The target was a type II toxin-antitoxin system RelE/ParE family toxin from Methylocystis sp. MJC1.

Target sequence: MSDHKLRLFWSPESEADLLDIWGEGARRFSTEIADTHLRDIHAAANRLIEHPFLSRQRDELRPGVRSIVVYPTVLFCRVAVDAVEVVRVLDGRRDLPTVFSTES

Starting antibody Fv, with heavy (HC) and light (LC) chains each numbered sequentially: VH: QVQLKQSGAELMKPGASVKISCKATGYKSRRRQIEWVKQRPGHGLEWIGEIYMIFGFANYNEKFKGKATLTADTSSNTAYMQLSSLTSEDSAVYYCARFTGRREGFSDPIALAFWGQGTSVTVSS VL: DIQLTQSPASLSASVGETVTITCRASGNIGNAVAWYQQKQGKSPQLLVYNANKLADGVPSRFSGSGSGTQYSLKINSLQPEDFGNYYCQHIGGIPPTFGGGTKLELK

Backbone model:
Amino acid sequence: MSDHKLRLFWSPESEADLLDIWGEGARRFSTEIADTHLRDIHAAANRLIEHPFLSRQRDELRPGVRSIVVYPTVLFCRVAVDAVEVVRVLDGRRDLPTVFSTES
Amino acid sequence: QVQLKQSGAELMKPGASVKISCKATGYKSRRRQIEWVKQRPGHGLEWIGEIYMIFGFANYNEKFKGKATLTADTSSNTAYMQLSSLTSEDSAVYYCARFTGRREGFSDPIALAFWGQGTSVTVSS
Amino acid sequence: DIQLTQSPASLSASVGETVTITCRASGNIGNAVAWYQQKQGKSPQLLVYNANKLADGVPSRFSGSGSGTQYSLKINSLQPEDFGNYYCQHIGGIPPTFGGGTKLELK
């Protein structure tokens, strides 16, 4: 109904995740590749502010959580009435149910 | 405690540019979005834009595109706002502000809990 | 853009009185509402977030309420330090917007 852009927020945990992802990418490959991956993550998040439900429902991990893949990572978010919050950005090979079950 | 320290007051001529700094300190000061807000007497508070400190990317209120440029120096945890082509309409107090932080990744409280002291910009005629 | 209409624009009250300030949104904003206090010459300070949750250190005489498009800030038993300006804010959407403010003065 409303044609407004959703506002994008990053949780403290997701910001820490981004630093870890950048550091691993820079160490394993190059700063240029690490920067590109962060740009790709940011671009994916920005698509969600226009089209939030492009993300997949992931209620099996935690109620209200959704995801979108930015290979090799997965961006996890929640959608509110006029905002999207990125809650985590994790390597997709991790044991996701365990990661979400240890967070209260 | 998070603290936001802004640069001092500026007296400027029309047509000039000014750059305001906002340095964040404290345990939870790193890696968060910095919001910029304009306050003019009689015009209330206006959101200018925000910068993602980790990415260095900014989002702007359309009203301020072309007027304001937001940048960040992640190593010093400092955000900057440059105002260009100054006019008397730009005379205001400018604040930087930050959201509340929570330990859990699914935190709900999103509000501007930390505000800088403000930077007064006066554009002489 | 979501417009916030804040009323009253100014209000005179005595210490010990209870006052209510309202904020009406032009569209549904859920719980994405904050309230701020700003004393003269100072920065805004957060009072209420998520429409009805008190920020740390805020006295319990402050309370927020509302949903959908209508929100209120209530101050029970005013104290001398409560006089100043109050703003509501919608923090979702682009751009996020503020109400026009309410000046609370000692009568």

All structures and effects on binding described here were computed rather than measured.

## Mutant 1: HC F106I

In CDR-H3, HC Phe106 lay against the target's Arg62, Val65, Arg78, Val87 and Phe100, and formed a backbone hydrogen bond with Arg78. Replacing it with isoleucine left the ranking essentially unchanged. Ile106 only grazed target Arg78 and Glu85, so the ring's extensive contacts apparently contributed less than they suggested.

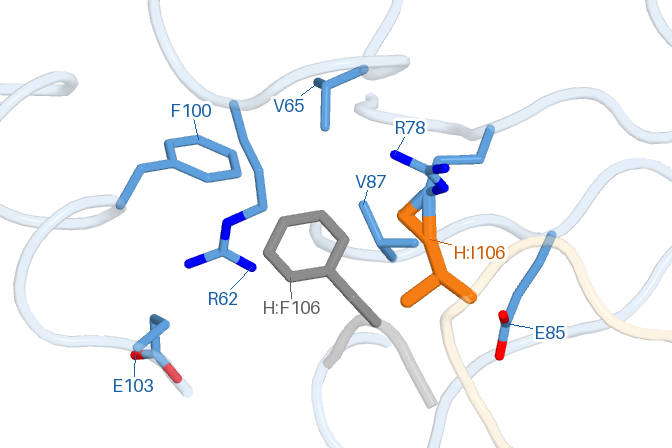
HC F106I, with the old side chain in gray, the new in orange, and target residues including Arg62, Arg78 and Phe100 in blue. In every panel, a dashed line is a polar contact in that particular model; the text follows the consensus of the predictions, so the two can differ.

## Mutant 2: HC I110T

HC Ile110, also in CDR-H3, had no stable contact with the target. The threonine mutant came out level in the prediction. Thr110 made no lasting contact either, which probably explained the tolerance, although HC Arg103 now reached target Pro12.

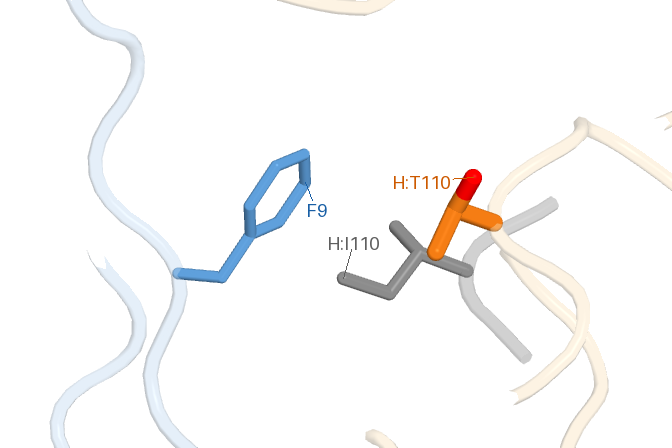
HC I110T, shown with target Phe9.

## Mutant 3: HC F57L

HC Phe57 in CDR-H2 rested on target His42. With leucine in its place, the design was comparable by the score. Leu57 kept that contact, suggesting that a smaller hydrophobic side chain sufficed at this stage.

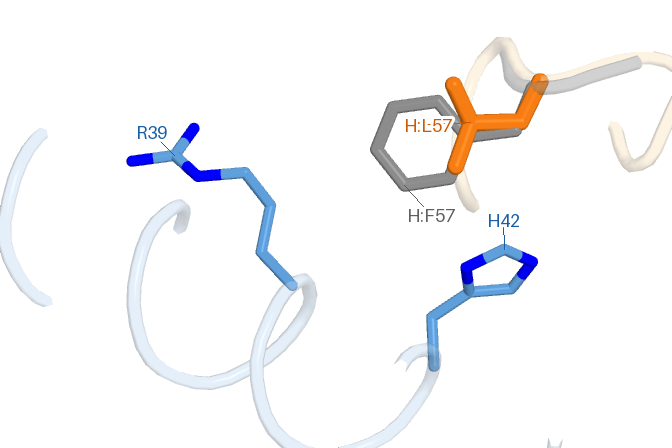
HC F57L, shown with target Arg39 and His42.

## Mutant 4: HC R31L

In CDR-H1, HC Arg31 leaned against target Leu19. Mutation to leucine brought neither a predicted gain nor a loss. Leu31 had no persistent target contact, implying that the arginine's contact was dispensable in this pose.

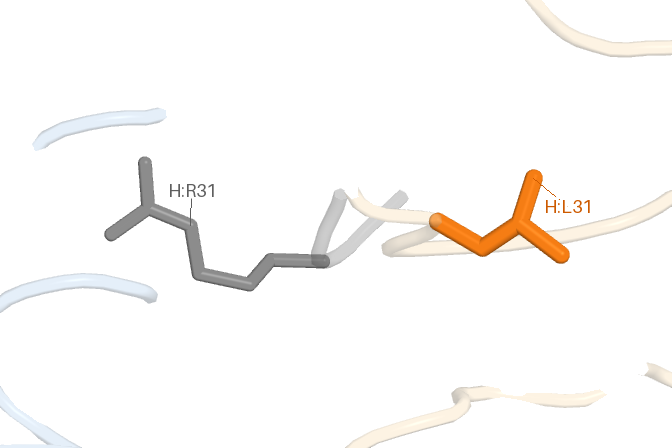
HC R31L, with the old binder laid onto the new pose and no target residue near enough to draw.

## Mutant 5: LC G93A

LC Gly93 in CDR-L3 shared a backbone-to-backbone hydrogen bond with target Asp82. The alanine mutant ranked lower, and its complex could not be modelled with confidence. Even a methyl group may have crowded the loop or disfavored a backbone conformation accessible to glycine.

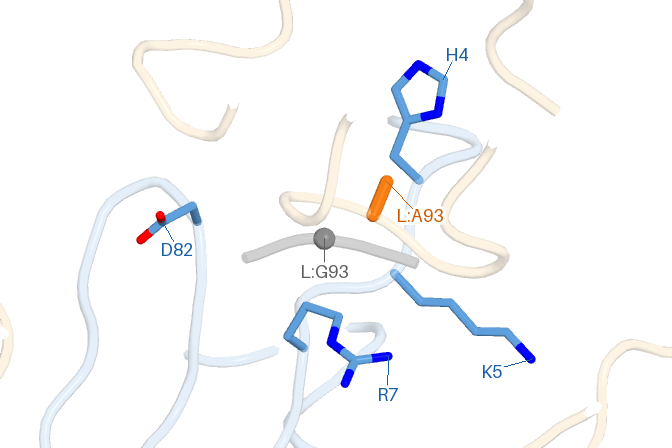
LC G93A, shown with target His4, Lys5, Arg7 and Asp82.

## Mutant 6: LC I91D

LC Ile91 in CDR-L3 made a backbone hydrogen bond to target Arg7. Introducing aspartate produced a predicted loss. Asp91 formed a salt bridge with that arginine, but the hydrogen bonds from LC His90 and Gly93 to target Asp82 disappeared, and HC Lys65 approached the like-charged target Lys5. The new charge pair probably failed to repay this disruption.

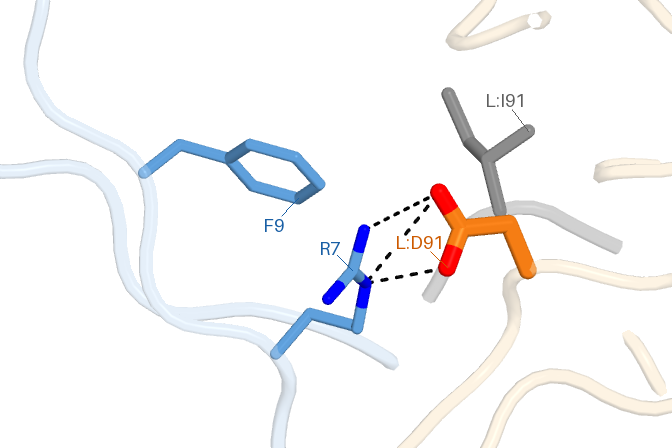
LC I91D, shown with target Arg7 and Phe9.

## Mutant 7: LC A32S

LC Ala32 in CDR-L1 made only glancing contact with target Asp82. The serine mutant came out ahead in the prediction and became the current lead. Ser32 remained just as peripheral, while HC Arg102 gained a salt bridge to target Glu13 and LC Ile94 shifted its packing from target Arg7 to Lys5. A small polar group may suit the neighborhood of an aspartate, but no direct contact explained the gain.

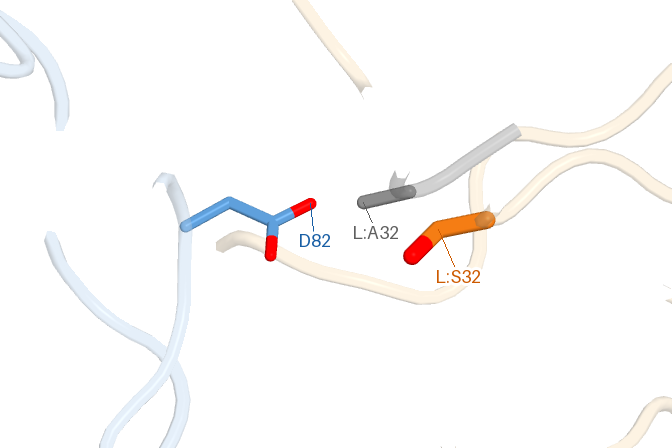
LC A32S, shown with target Asp82.

## Mutant 8: LC G93S

LC Gly93, still bonded through its backbone to target Asp82, was next changed to serine. The result was inferior to the current lead by the score. Ser93 lay against target His4, and both its own bond to Asp82 and that of LC His90 were lost. Together with the alanine mutant, this suggested that the position tolerated even small side chains poorly.

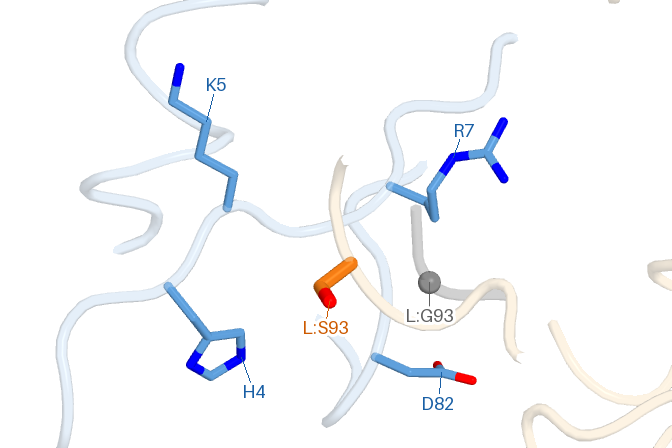
LC G93S, shown with target His4, Lys5, Arg7 and Asp82.

## Mutant 9: LC I29V

LC Ile29 in CDR-L1 brushed target Val81 and Asp82. Shortening it to valine lowered the ranking. Val29 grazed only Asp82, while LC His90 lost its hydrogen bond to that residue and HC Phe57 left target Leu38. The larger isoleucine may have helped by supporting the neighboring light-chain loops.

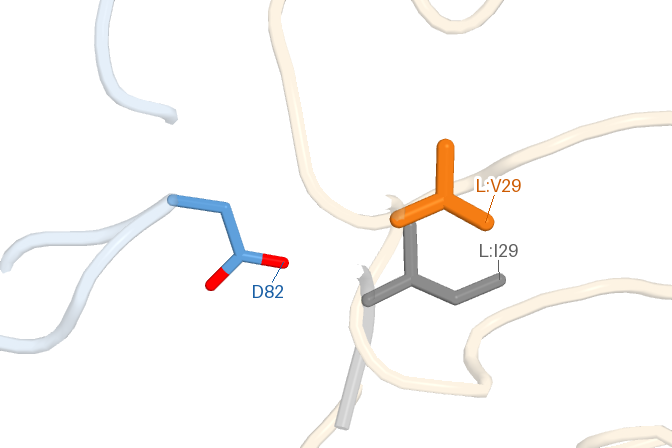
LC I29V, shown with target Asp82.

## Mutant 10: HC R103K

HC Arg103 in CDR-H3 lightly touched target Glu85. The lysine mutant ranked alongside the current lead. Lys103 had no stable target contact, and the salt bridge between HC Arg102 and target Glu13 vanished, so neither interaction seemed essential.

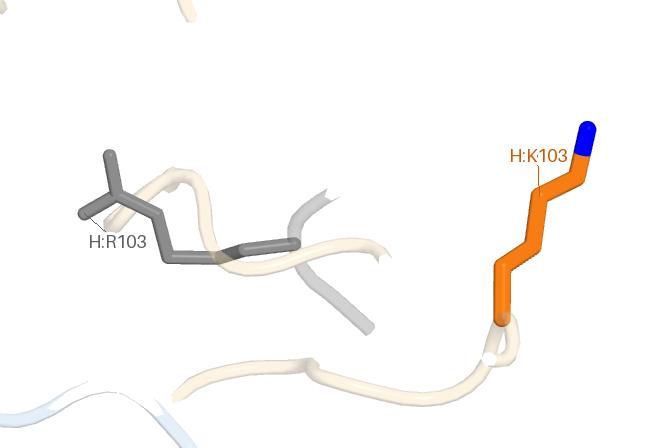
HC R103K, with the old binder superposed on the new pose and no target residue in drawing range.

## Mutant 11: HC F55H

HC Phe55 in CDR-H2 packed against the target's helical residues Leu18 and Leu38. With histidine here, the design fell behind in the prediction. His55 contacted target His42 instead, and HC Phe57 also lost Leu38. The polar imidazole was probably a poor partner for the two leucines.

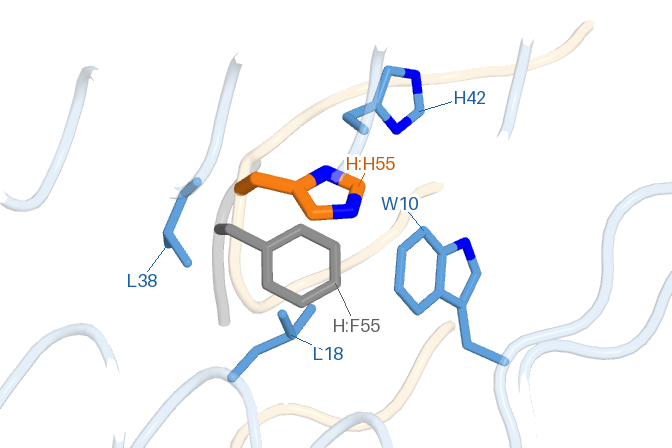
HC F55H, shown with target Trp10, Leu18, Leu38 and His42.

## Mutant 12: LC P96Y

LC Pro96 in CDR-L3 sat against target Arg7. Substituting tyrosine caused a large predicted loss, and no reliable binding pose emerged. The bulky ring may have obstructed the site that received Arg7, and removing proline may also have loosened the loop.

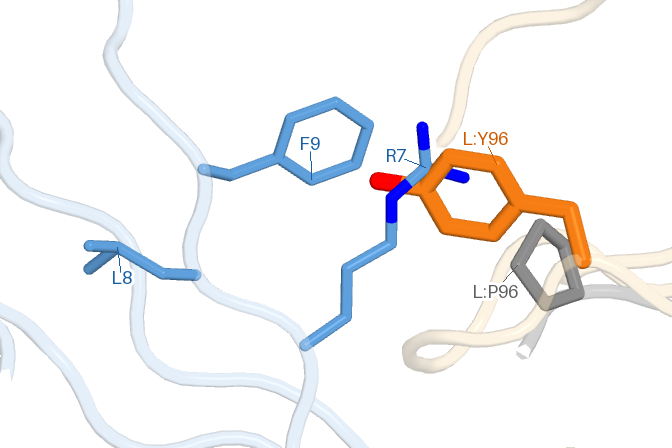
LC P96Y, with the mutant laid onto the earlier design's pose beside target Arg7, Leu8 and Phe9.

## Mutant 13: HC P109A

HC Pro109 in CDR-H3 had no lasting contact with the target. Changing it to alanine made little difference by the score. Ala109 likewise stayed clear, and although contacts shifted elsewhere, including a new salt bridge from HC Arg32 to target Glu15, this proline's rigidity appeared unnecessary.

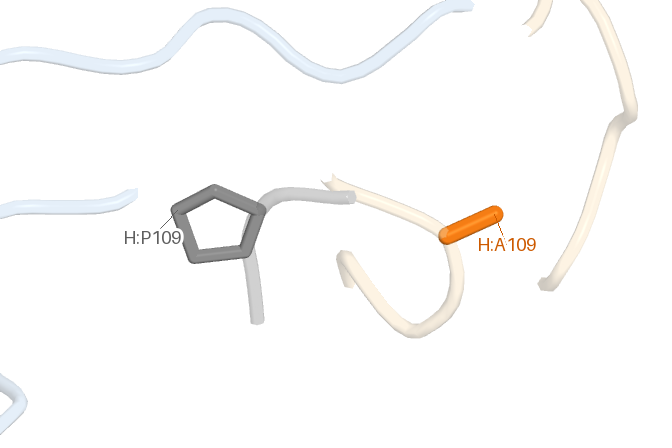
HC P109A, with the old binder laid onto the new pose and no target residue close enough to show.

## Mutant 14: HC F55I

HC Phe55, which rested on target Leu18 and Leu38, was this time replaced with isoleucine. The mutant ranked higher and took over as the current lead. Ile55 retained Leu18, HC Phe57 gained packing against target Trp10 and Leu18, and HC Tyr52 formed a hydrogen bond to the Trp10 backbone. Unlike histidine, isoleucine kept the position nonpolar, and its smaller size plausibly let its aromatic neighbors settle closer.

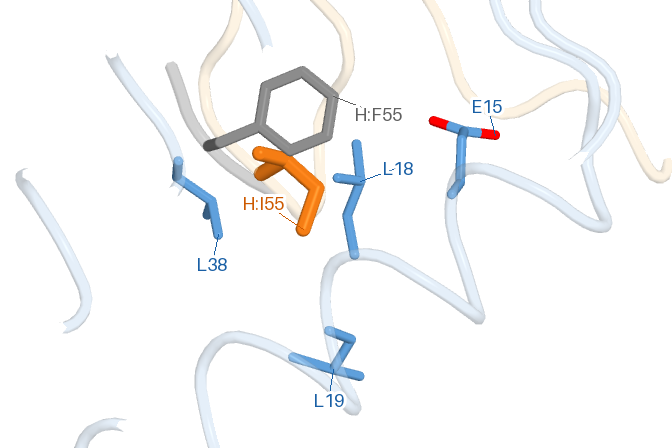
HC F55I, shown with target Glu15, Leu18, Leu19 and Leu38.

## Mutant 15: LC I94Q

LC Ile94 in CDR-L3 packed against target Lys5 and shared a backbone-to-backbone hydrogen bond with it. Glutamine gave a predicted gain, making this mutant the current lead. Gln94 preserved both interactions and also reached target Ile49, while HC Arg31 gained a hydrogen bond to the backbone of target Trp10. The longer side chain probably extended the packing, with a polar tip suited to the surroundings of a lysine.

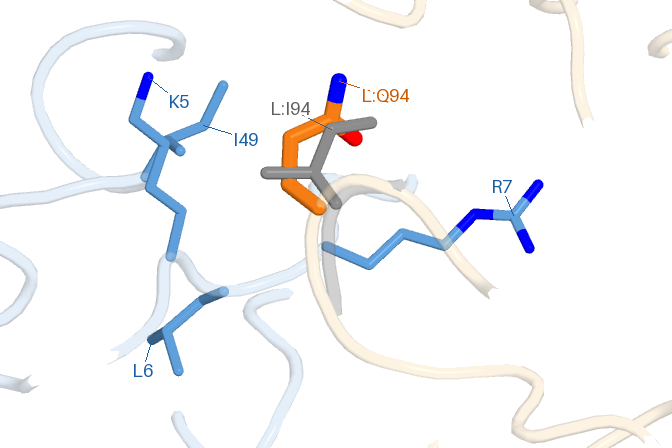
LC I94Q, shown with target Lys5, Leu6, Arg7 and Ile49.

## Mutant 16: HC Y52H

HC Tyr52 in CDR-H2 lay against target Trp10 and Glu15 and was hydrogen-bonded to the Trp10 backbone. The histidine mutant proved inferior by the score. His52 still packed against Trp10 but bonded to Glu15 instead, suggesting that tyrosine's reach to the target backbone was the more valuable feature.

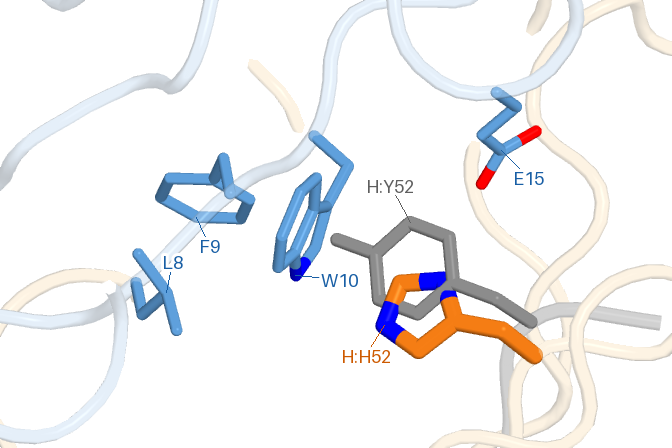
HC Y52H, shown with target Leu8, Phe9, Trp10 and Glu15.

## Mutant 17: HC R31L

In the current lead, HC Arg31 made a hydrogen bond to the backbone of target Trp10 and a salt bridge with target Glu85. Leucine, tried here again, came out behind in the prediction. Leu31 held no stable target contact, and new contacts from HC Arg32 to target Pro12 and Glu15 did not make up the difference. A mutation that had been neutral earlier was now costly, probably because the arginine had acquired polar partners that leucine could not engage.

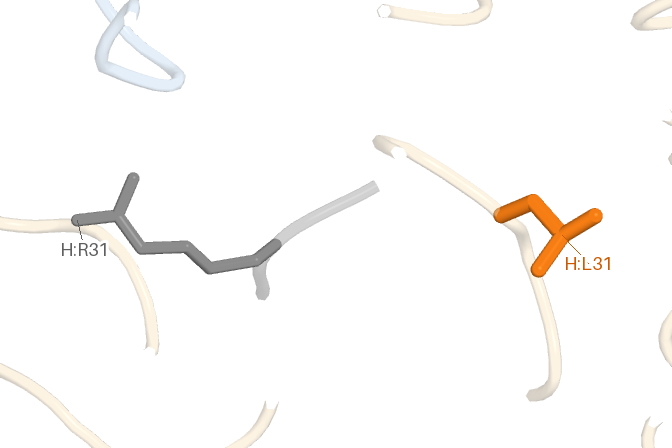
HC R31L, with the old binder superposed on the new pose and no target residue near enough to draw.

## What the predictions favored

The best design was mutant 15, which combined LC A32S, HC F55I and LC I94Q. It ranked far higher than the starting antibody, and its interface was predicted with confidence.

Final sequence: VH: QVQLKQSGAELMKPGASVKISCKATGYKSRRRQIEWVKQRPGHGLEWIGEIYMIIGFANYNEKFKGKATLTADTSSNTAYMQLSSLTSEDSAVYYCARFTGRREGFSDPIALAFWGQGTSVTVSS VL: DIQLTQSPASLSASVGETVTITCRASGNIGNSVAWYQQKQGKSPQLLVYNANKLADGVPSRFSGSGSGTQYSLKINSLQPEDFGNYYCQHIGGQPPTFGGGTKLELK

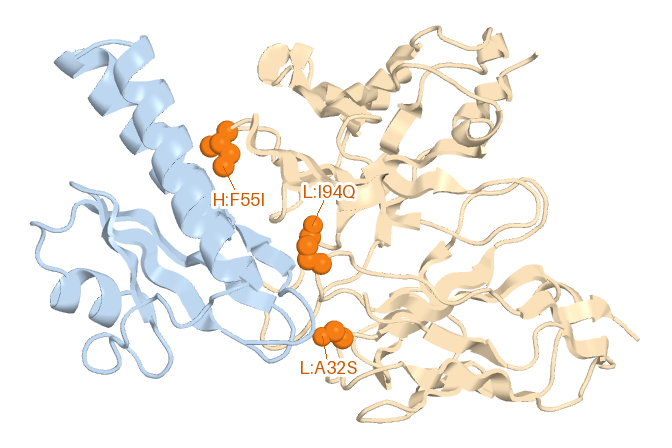
The whole final complex, with the target in pale blue, the binder in pale orange and the side chains that differ from the start as orange spheres.

Around the target's Lys5, Arg7 and Asp82, the predictions favored a closely fitted CDR-L3, with glycine at LC 93, proline at LC 96 and glutamine at LC 94. LC His90 bonded to target Asp82, and all three mutants seen to lose that bond ranked lower. Nearby, isoleucine was preferred to valine at LC 29, and serine to alanine at LC 32. HC Glu35 and Glu50 paired with target Arg7, although neither was tested by mutation.

On the target surface formed by Trp10, Leu18, Leu19 and Leu38, the predictions favored hydrophobic CDR-H2 residues, with the compact isoleucine best among those compared at HC 55, flanked by HC Ile54 and Phe57. HC Tyr52 and Arg31 supplied long side chains able to bond to the target's Trp10 backbone, with the arginine also pairing with Glu85. CDR-H3 was more permissive, accepting the mutations tried at HC 103, 106, 109 and 110.

The changes to avoid, by these predictions, were a side chain at LC 93, a bulky ring at LC 96, an acid at LC 91, histidine at HC 52 or 55, and removal of HC Arg31 once it had engaged its polar partners.